User: The target is the bacterial ribonuclease VapC: MILDTNALSAFVDGDVAVGDILRRESRAALPVIVLGEFRYGIAMSRHRSDYEGWLERHLPAFDILTVTEDTAVVYAALRVALKKAAQPIPANDAWIAALALEHRLPVLSRDEHFDVVRGVRRRGW

The starting binder is a nanobody: QVQLVESGGGSVQAGGSLRLSCVASGDTSSIFAMGWFRQAPGKEREGVAALSRLFGNTYYADSVKGRFTVSLDNAKNTVYLQMNSLKPEDTALYYCAARGLGGGNILGPEGYKYWGQGTQVTVSA

Predicted structure:
Amino acid sequence: MILDTNALSAFVDGDVAVGDILRRESRAALPVIVLGEFRYGIAMSRHRSDYEGWLERHLPAFDILTVTEDTAVVYAALRVALKKAAQPIPANDAWIAALALEHRLPVLSRDEHFDVVRGVRRRGW
Amino acid sequence: QVQLVESGGGSVQAGGSLRLSCVASGDTSSIFAMGWFRQAPGKEREGVAALSRLFGNTYYADSVKGRFTVSLDNAKNTVYLQMNSLKPEDTALYYCAARGLGGGNILGPEGYKYWGQGTQVTVSA
Repeated sequence: MILDTNALSAFVDGDVAVGDILRRESRAALPVIVLGEFRYGIAMSRHRSDYEGWLERHLPAFDILTVTEDTAVVYAALRVALKKAAQPIPANDAWIAALALEHRLPVLSRDEHFDVVRGVRRRGW
Repeated sequence: QVQLVESGGGSVQAGGSLRLSCVASGDTSSIFAMGWFRQAPGKEREGVAALSRLFGNTYYADSVKGRFTVSLDNAKNTVYLQMNSLKPEDTALYYCAARGLGGGNILGPEGYKYWGQGTQVTVSA
């Protein structure tokens, strides 16, 4: 199960539905792109050190997915397909979708942009 | 050392609206989320709505979705609950509450450390 940024922030908040879903999964994964967005979102907060402490305690439970040359092949193909269908999505979502396709993992997200990407399975909550 | 003071309760006929306010004071830097809870006579205290400060995520009990809106004014350390289309079943003592990071279920009262005294909402048929 890949978490996008809205799923990660809800997990940090204590959303019970997200927590229940993740407890049933054998593996939870965080794209490095999501981690970057989350760290940017906390960077100017006076609570940054508390959130960084939370990450240090919880990150070991996640597989961190990095962007590779293989990811770039998948990304380019899906971006071309979306352009031809006139259904572009934000670049960071396209990178997350590329990782989901590459690793054959569903995406836990409230963002319906993933629904337009062929082969990506989105789970809402 | 956080004090929460609710206001805006009162009596209204079914279909009416009320706006509750809760002003936080003291060490507000320890607040990561704020919530509204309610307790009707003979019932347990239940979560109504909550908001995370940093992420701005909002959470609602199913019984109030589409009718109630939680919002935050960070400059005033004030959380609001706009209650529209009120029903007699919404009659309860409404409490503002605040919590730190990692308190579990965001709509669960058990994770909340700081509580207001409550404001009565009465909805007549």

How does it sit?

Expert: All structures and binding outcomes here are computed, not measured. Numbering runs sequentially along each chain, not by an antibody scheme.

The binder's Ser52, Asn57, Tyr59 and Arg99 all hydrogen-bond to target Asp13, while its Phe32, Leu54, Phe55 and Leu101 gather around target Tyr51. CDR1 also reaches the target loop bearing His47. Each design is compared with its parent, the best design so far.

User: Binder Arg53, in CDR2, has no steady target contact. Would the swap R53E strengthen the grip?

Expert: Yes, predicted binding strengthens, and R53E is carried forward. Glu53 forms a salt bridge with target Arg46 and a hydrogen bond to His47. A negative charge probably suits this basic loop better.

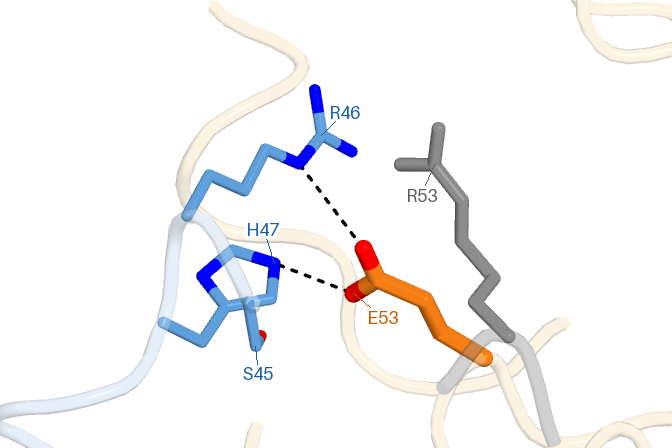
R53E beside target Ser45, Arg46 and His47, with the old side chain gray, the new orange and target residues blue. Throughout, dashed lines are the polar contacts of just the one model drawn; the text counts only contacts that most of the models share.

User: In CDR3, Ile106 rests against target Asp13 and Gly14, bonding backbone to backbone with the latter. True or false: I106H changes binding very little.

Expert: False; predicted binding deteriorates sharply. No reliable pose emerges, but histidine's polar ring may fit poorly against this loop.

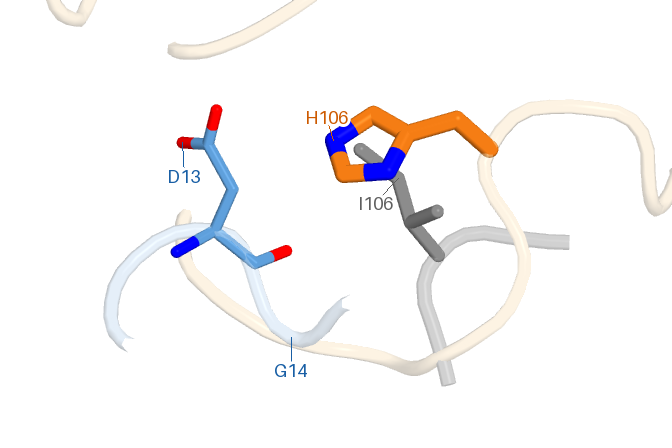
I106H beside target Asp13 and Gly14.

User: Ser52, in CDR2, hydrogen-bonds to target Asp13. Does S52T retain, exceed or fall short of the parent's binding?

Expert: It is predicted to fall far short. Thr52 keeps the bond and presses against Asp13, while binder Ile106 loses its contact there. The added methyl may crowd the site.

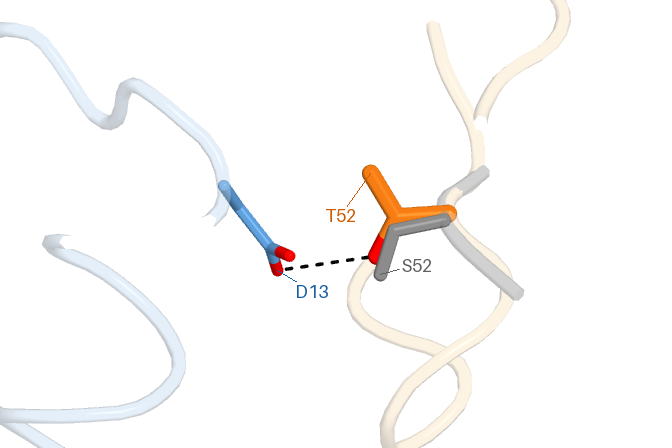
S52T beside target Asp13.

User: Does I106S, replacing the isoleucine against target Asp13 and Gly14, bind less or more avidly?

Expert: Far less avidly, by prediction, with no dependable pose. Serine probably offers too little nonpolar surface to seat the loop.

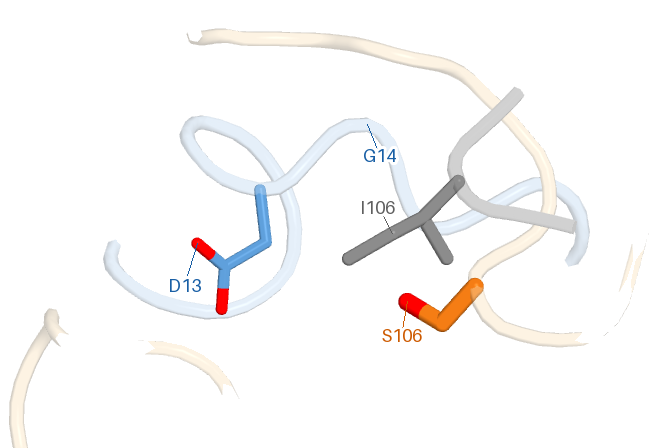
I106S beside target Asp13 and Gly14.

User: In CDR1, Ile31 makes a backbone hydrogen bond to target His47. True or false: with I31V, the design no longer binds as well.

Expert: False; it is expected to bind about as well, and the parent stays. Val31 keeps the bond, which presumably has no need of the missing methyl.

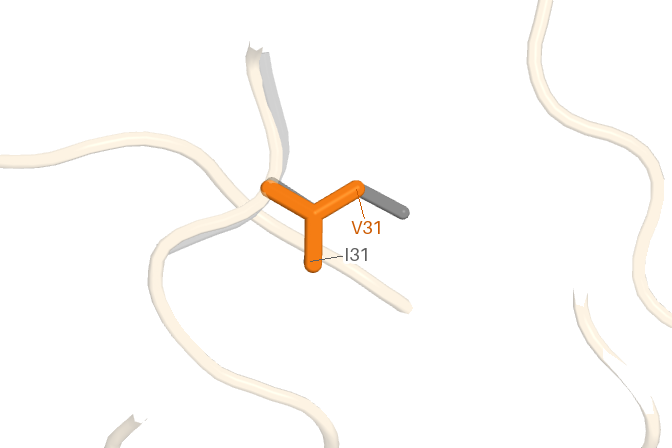
I31V, with no target residue close enough to draw.

User: Leu101, in CDR3, lies against target Asp50, Tyr51 and Trp54. Would L101D strengthen the grip?

Expert: No, the modelled grip weakens. Asp101 finds no steady partner, and hydrogen bonds from binder Ser29 to target His47 and binder Asn57 to target Asp13 disappear. A carboxylate likely suits neither the aromatic rings nor acidic Asp50.

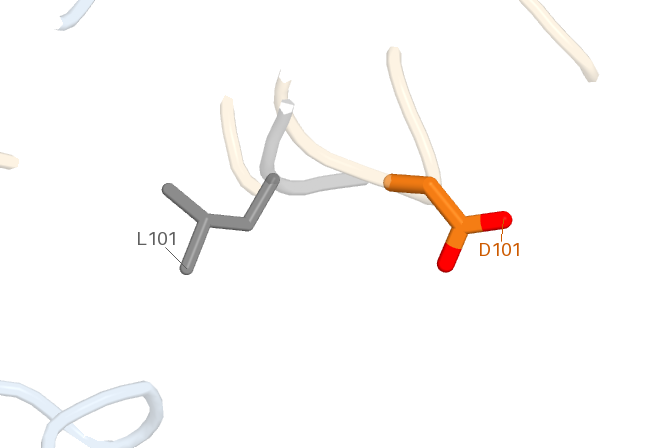
L101D, with the old binder laid onto the new pose and no target residue close enough to draw.

User: Tyr59, in CDR2, touches target Asp13 and Asp15 and hydrogen-bonds to Asp13. True or false: Y59F changes binding very little.

Expert: False; computed binding deteriorates. Phe59 still touches both aspartates but loses the hydrogen bond, suggesting that the hydroxyl matters.

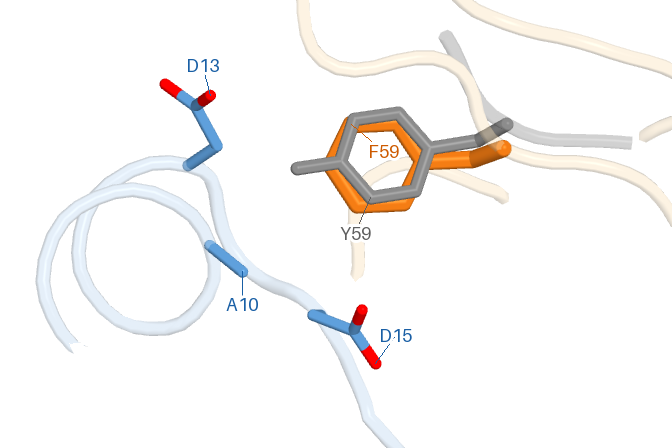
Y59F beside target Ala10, Asp13 and Asp15.

User: Y59R replaces that same tyrosine beside the two aspartates. Does it retain, exceed or fall short of the parent's binding?

Expert: It falls far short in the prediction, without a trustworthy pose. Complementary charge apparently cannot replace a ring that holds a hydroxyl in place.

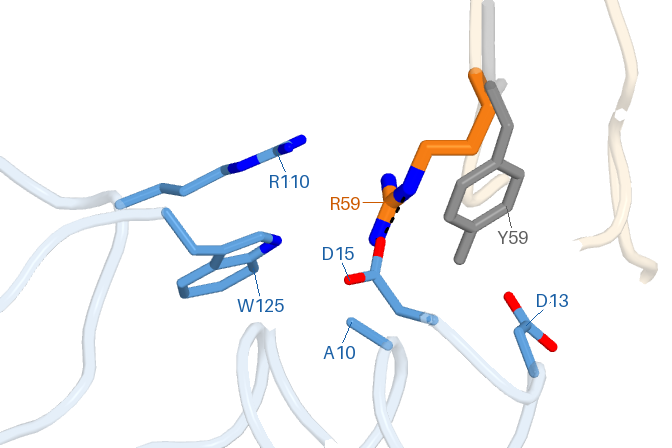
Y59R beside target Ala10, Asp13, Asp15, Arg110 and Trp125.

User: I106A shortens the side chain lying on target Asp13 and Gly14. Is binding less or more avid?

Expert: Much less avid, as modelled. The pose is uncertain, but the result suggests that a nonpolar side chain here also needs bulk.

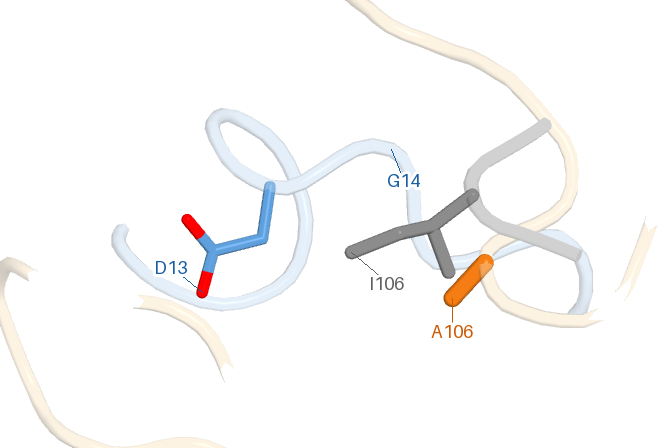
I106A beside target Asp13 and Gly14.

User: Binder Ile31 bonds through its backbone to target His47, and CDR2's Asn57 hydrogen-bonds to target Ser9 and Asp13. True or false: with I31Y and N57F together, the design no longer binds as well.

Expert: True, it is predicted to bind far less well, and cannot be placed reliably. Phenylalanine cannot make asparagine's side-chain hydrogen bonds, though either swap could be responsible.

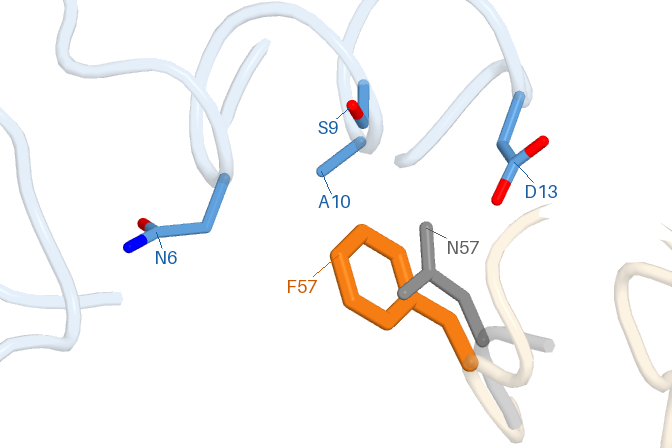
N57F beside target Asn6, Ser9, Ala10 and Asp13.

User: Would S52R, replacing the serine bonded to target Asp13, strengthen the grip?

Expert: No, the predicted grip weakens greatly, with no clear pose. Taken with threonine, this suggests little room for anything larger than serine.

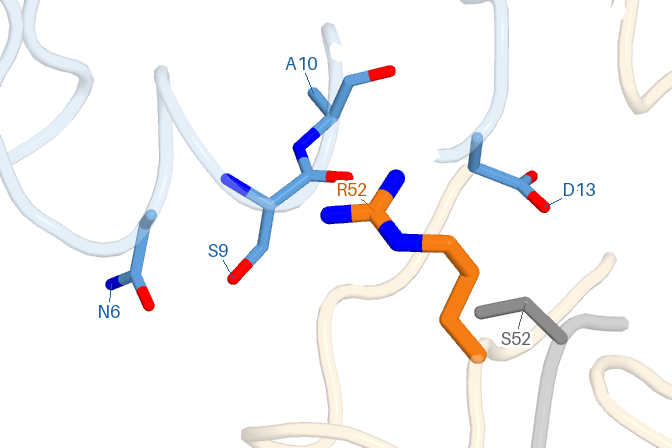
S52R beside target Asn6, Ser9, Ala10 and Asp13.

User: Arg99, in CDR3, hydrogen-bonds to the backbone of target Asp13. True or false: R99M changes binding very little.

Expert: False; modelled binding drops steeply, and the pose is unresolved. Methionine is long but lacks arginine's hydrogen-bond donors, a plausible cause.

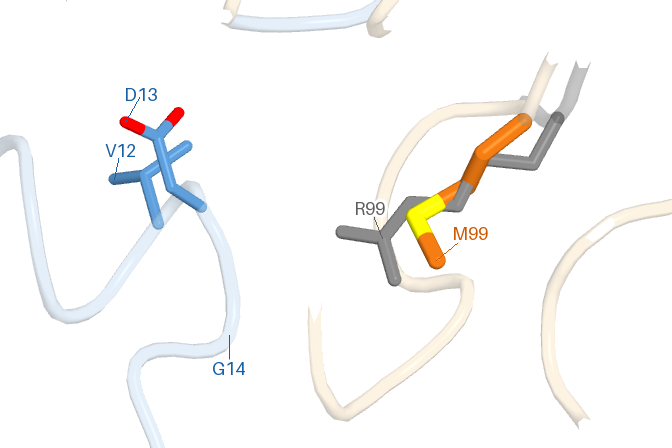
R99M beside target Val12, Asp13 and Gly14.

User: CDR2's Leu54 contacts target Phe38, Ile42 and Tyr51; binder Leu101 contacts target Asp50, Tyr51 and Trp54. Does L54P with L101F retain, exceed or fall short of the parent's binding?

Expert: It is predicted to exceed it, and both swaps join the parent. Pro54 meets target Ser45 and Tyr51, while Phe101 keeps leucine's partners and adds target Val12. Proline may stiffen CDR2 and phenylalanine may fill the aromatic patch better, but their contributions cannot be separated.

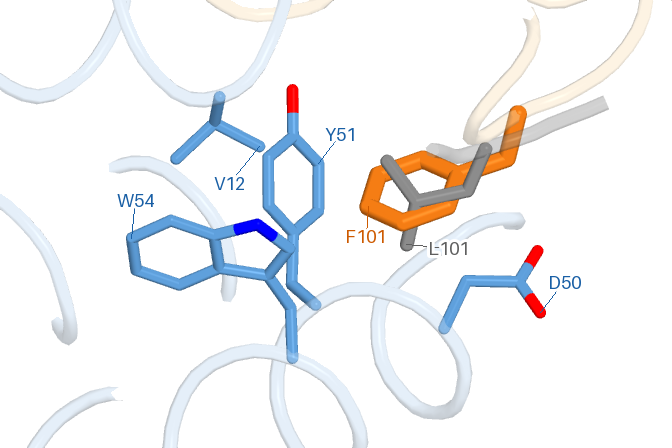
L101F beside target Val12, Asp50, Tyr51 and Trp54.

User: Phe32, in CDR1, now touches target Asp13, His47 and Tyr51. Does F32S bind less or more avidly?

Expert: About equally, by prediction, so the parent stays. Ser32 touches only His47, but binder Thr58 gains a backbone hydrogen bond to target Arg110, and binder Ile106 regains target Asp13. These gains may offset the lost ring.

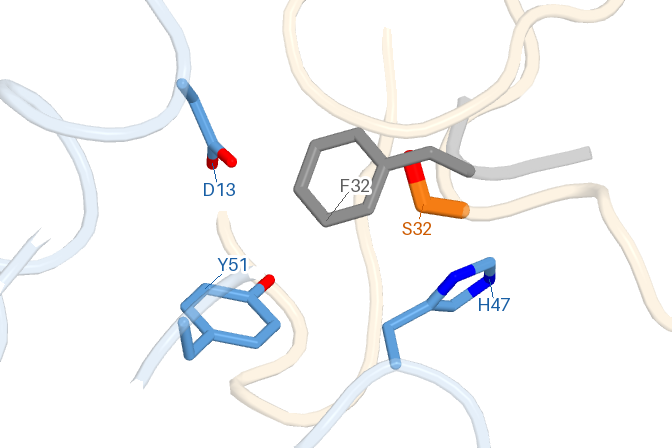
F32S beside target Asp13, His47 and Tyr51.

User: CDR1's Ser29 only grazes target Arg46 and His47, while binder Arg99 bonds to the target's Asp13 backbone. True or false: with S29L and R99V, the design no longer binds as well.

Expert: True, expected binding is far weaker. Leu29 lies against Arg46 and makes a backbone bond to it, but Val99 has no stable contact. Losing arginine is the likelier cause given R99M, though neither swap is isolated.

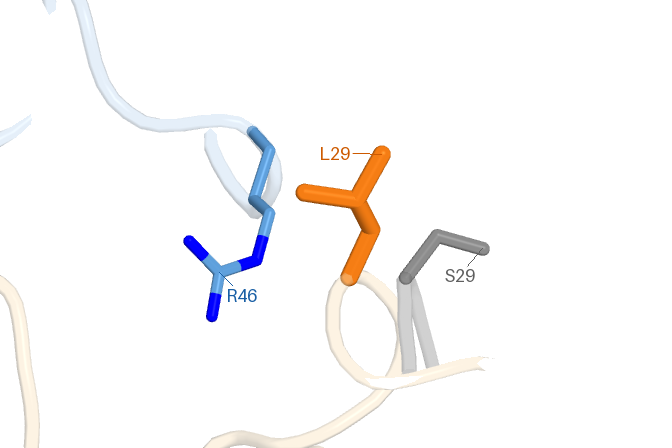
S29L beside target Arg46.

User: Would F32H, replacing the ring against target Asp13, His47 and Tyr51, strengthen the grip?

Expert: Yes, computed binding strengthens, and this becomes the parent. His32 touches His47 and Tyr51 and adds a hydrogen bond to Tyr51, while binder Ile106 regains target Asp13. A ring that can also hydrogen-bond seems to suit this spot.

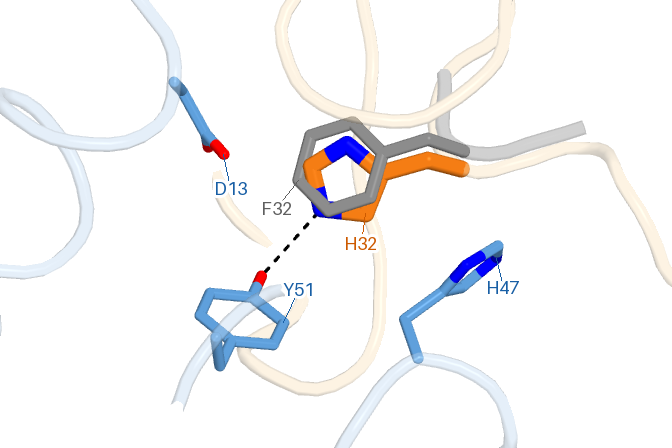
F32H beside target Asp13, His47 and Tyr51.

User: Binder Ile106 rests on target Asp13 and Gly14, with its backbone bond to Gly14. True or false: I106L changes binding very little.

Expert: False; predicted binding deteriorates greatly. Leu106 keeps Asp13 but loses Gly14, and binder Arg99 loses its bond to Asp13. Since leucine and isoleucine are the same size, the position of the branch probably matters.

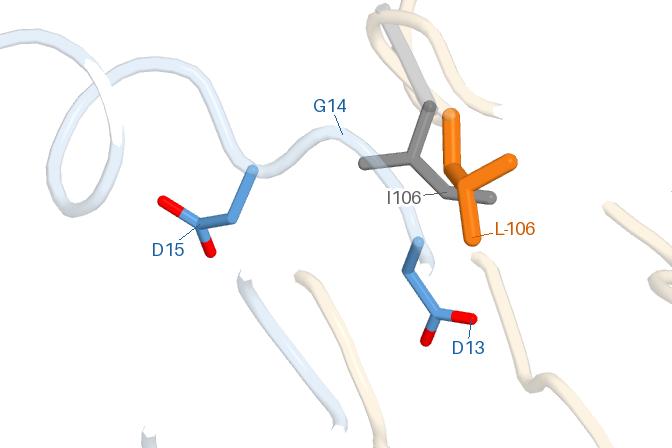
I106L beside target Asp13, Gly14 and Asp15.

User: Binder Pro54 touches target Ser45 and Tyr51; binder Phe101 touches target Val12, Asp50, Tyr51 and Trp54. Does P54L with F101L retain, exceed or fall short of the parent's binding?

Expert: It falls far short, as modelled. Leu54 contacts target Phe38, Ile42 and Tyr51, but Leu101 reaches only Asp50 and Tyr51, and binder Thr28 and Ser29 lose backbone bonds to target Arg46. This supports proline and phenylalanine as a pair, without singling out either.

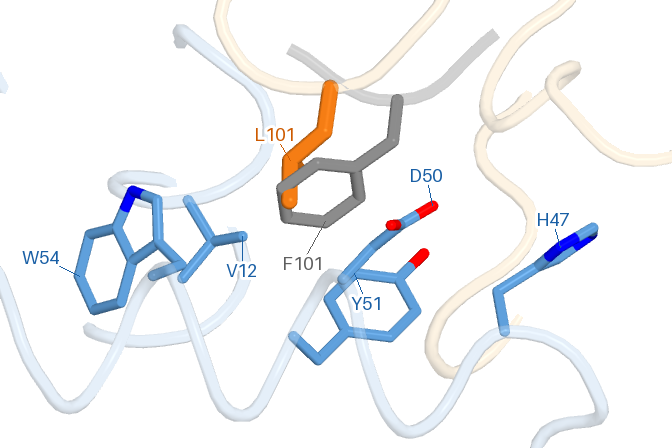
F101L beside target Val12, His47, Asp50, Tyr51 and Trp54.

User: Which design is best overall?

Expert: The one carrying F32H, R53E, L54P and L101F, predicted to bind far better than the start: QVQLVESGGGSVQAGGSLRLSCVASGDTSSIHAMGWFRQAPGKEREGVAALSEPFGNTYYADSVKGRFTVSLDNAKNTVYLQMNSLKPEDTALYYCAARGFGGGNILGPEGYKYWGQGTQVTVSA

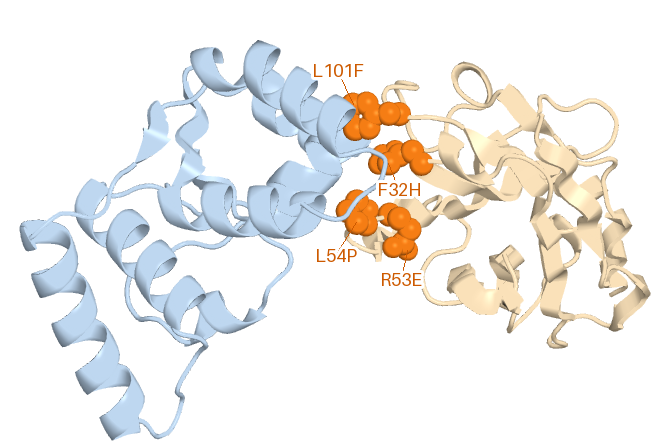
The final complex, target pale blue and binder pale orange, with side chains that differ from the start as orange spheres.

User: What does this target want from a binder?

Expert: Around target Asp13 and Gly14, the predictions favor a precise fit: small Ser52, hydroxyl-bearing Tyr59, hydrogen-bonding Arg99 and beta-branched Ile106. Binder Asn57 shares this network, though it is never changed alone.

Around target Tyr51, they favor a polar ring at binder position 32 and the nonpolar pair Pro54 and Phe101, alongside the unchanged Phe55. Near the target's Arg46 loop, they prefer glutamate to arginine at binder position 53, although in the final design Glu53 shows only a backbone bond to target Tyr51. CDR1 holds that loop largely through backbone bonds and tolerates valine at position 31.

The predictions argue against enlarging binder Ser52, reshaping Ile106, replacing Tyr59 or Arg99, or putting an acid at position 101.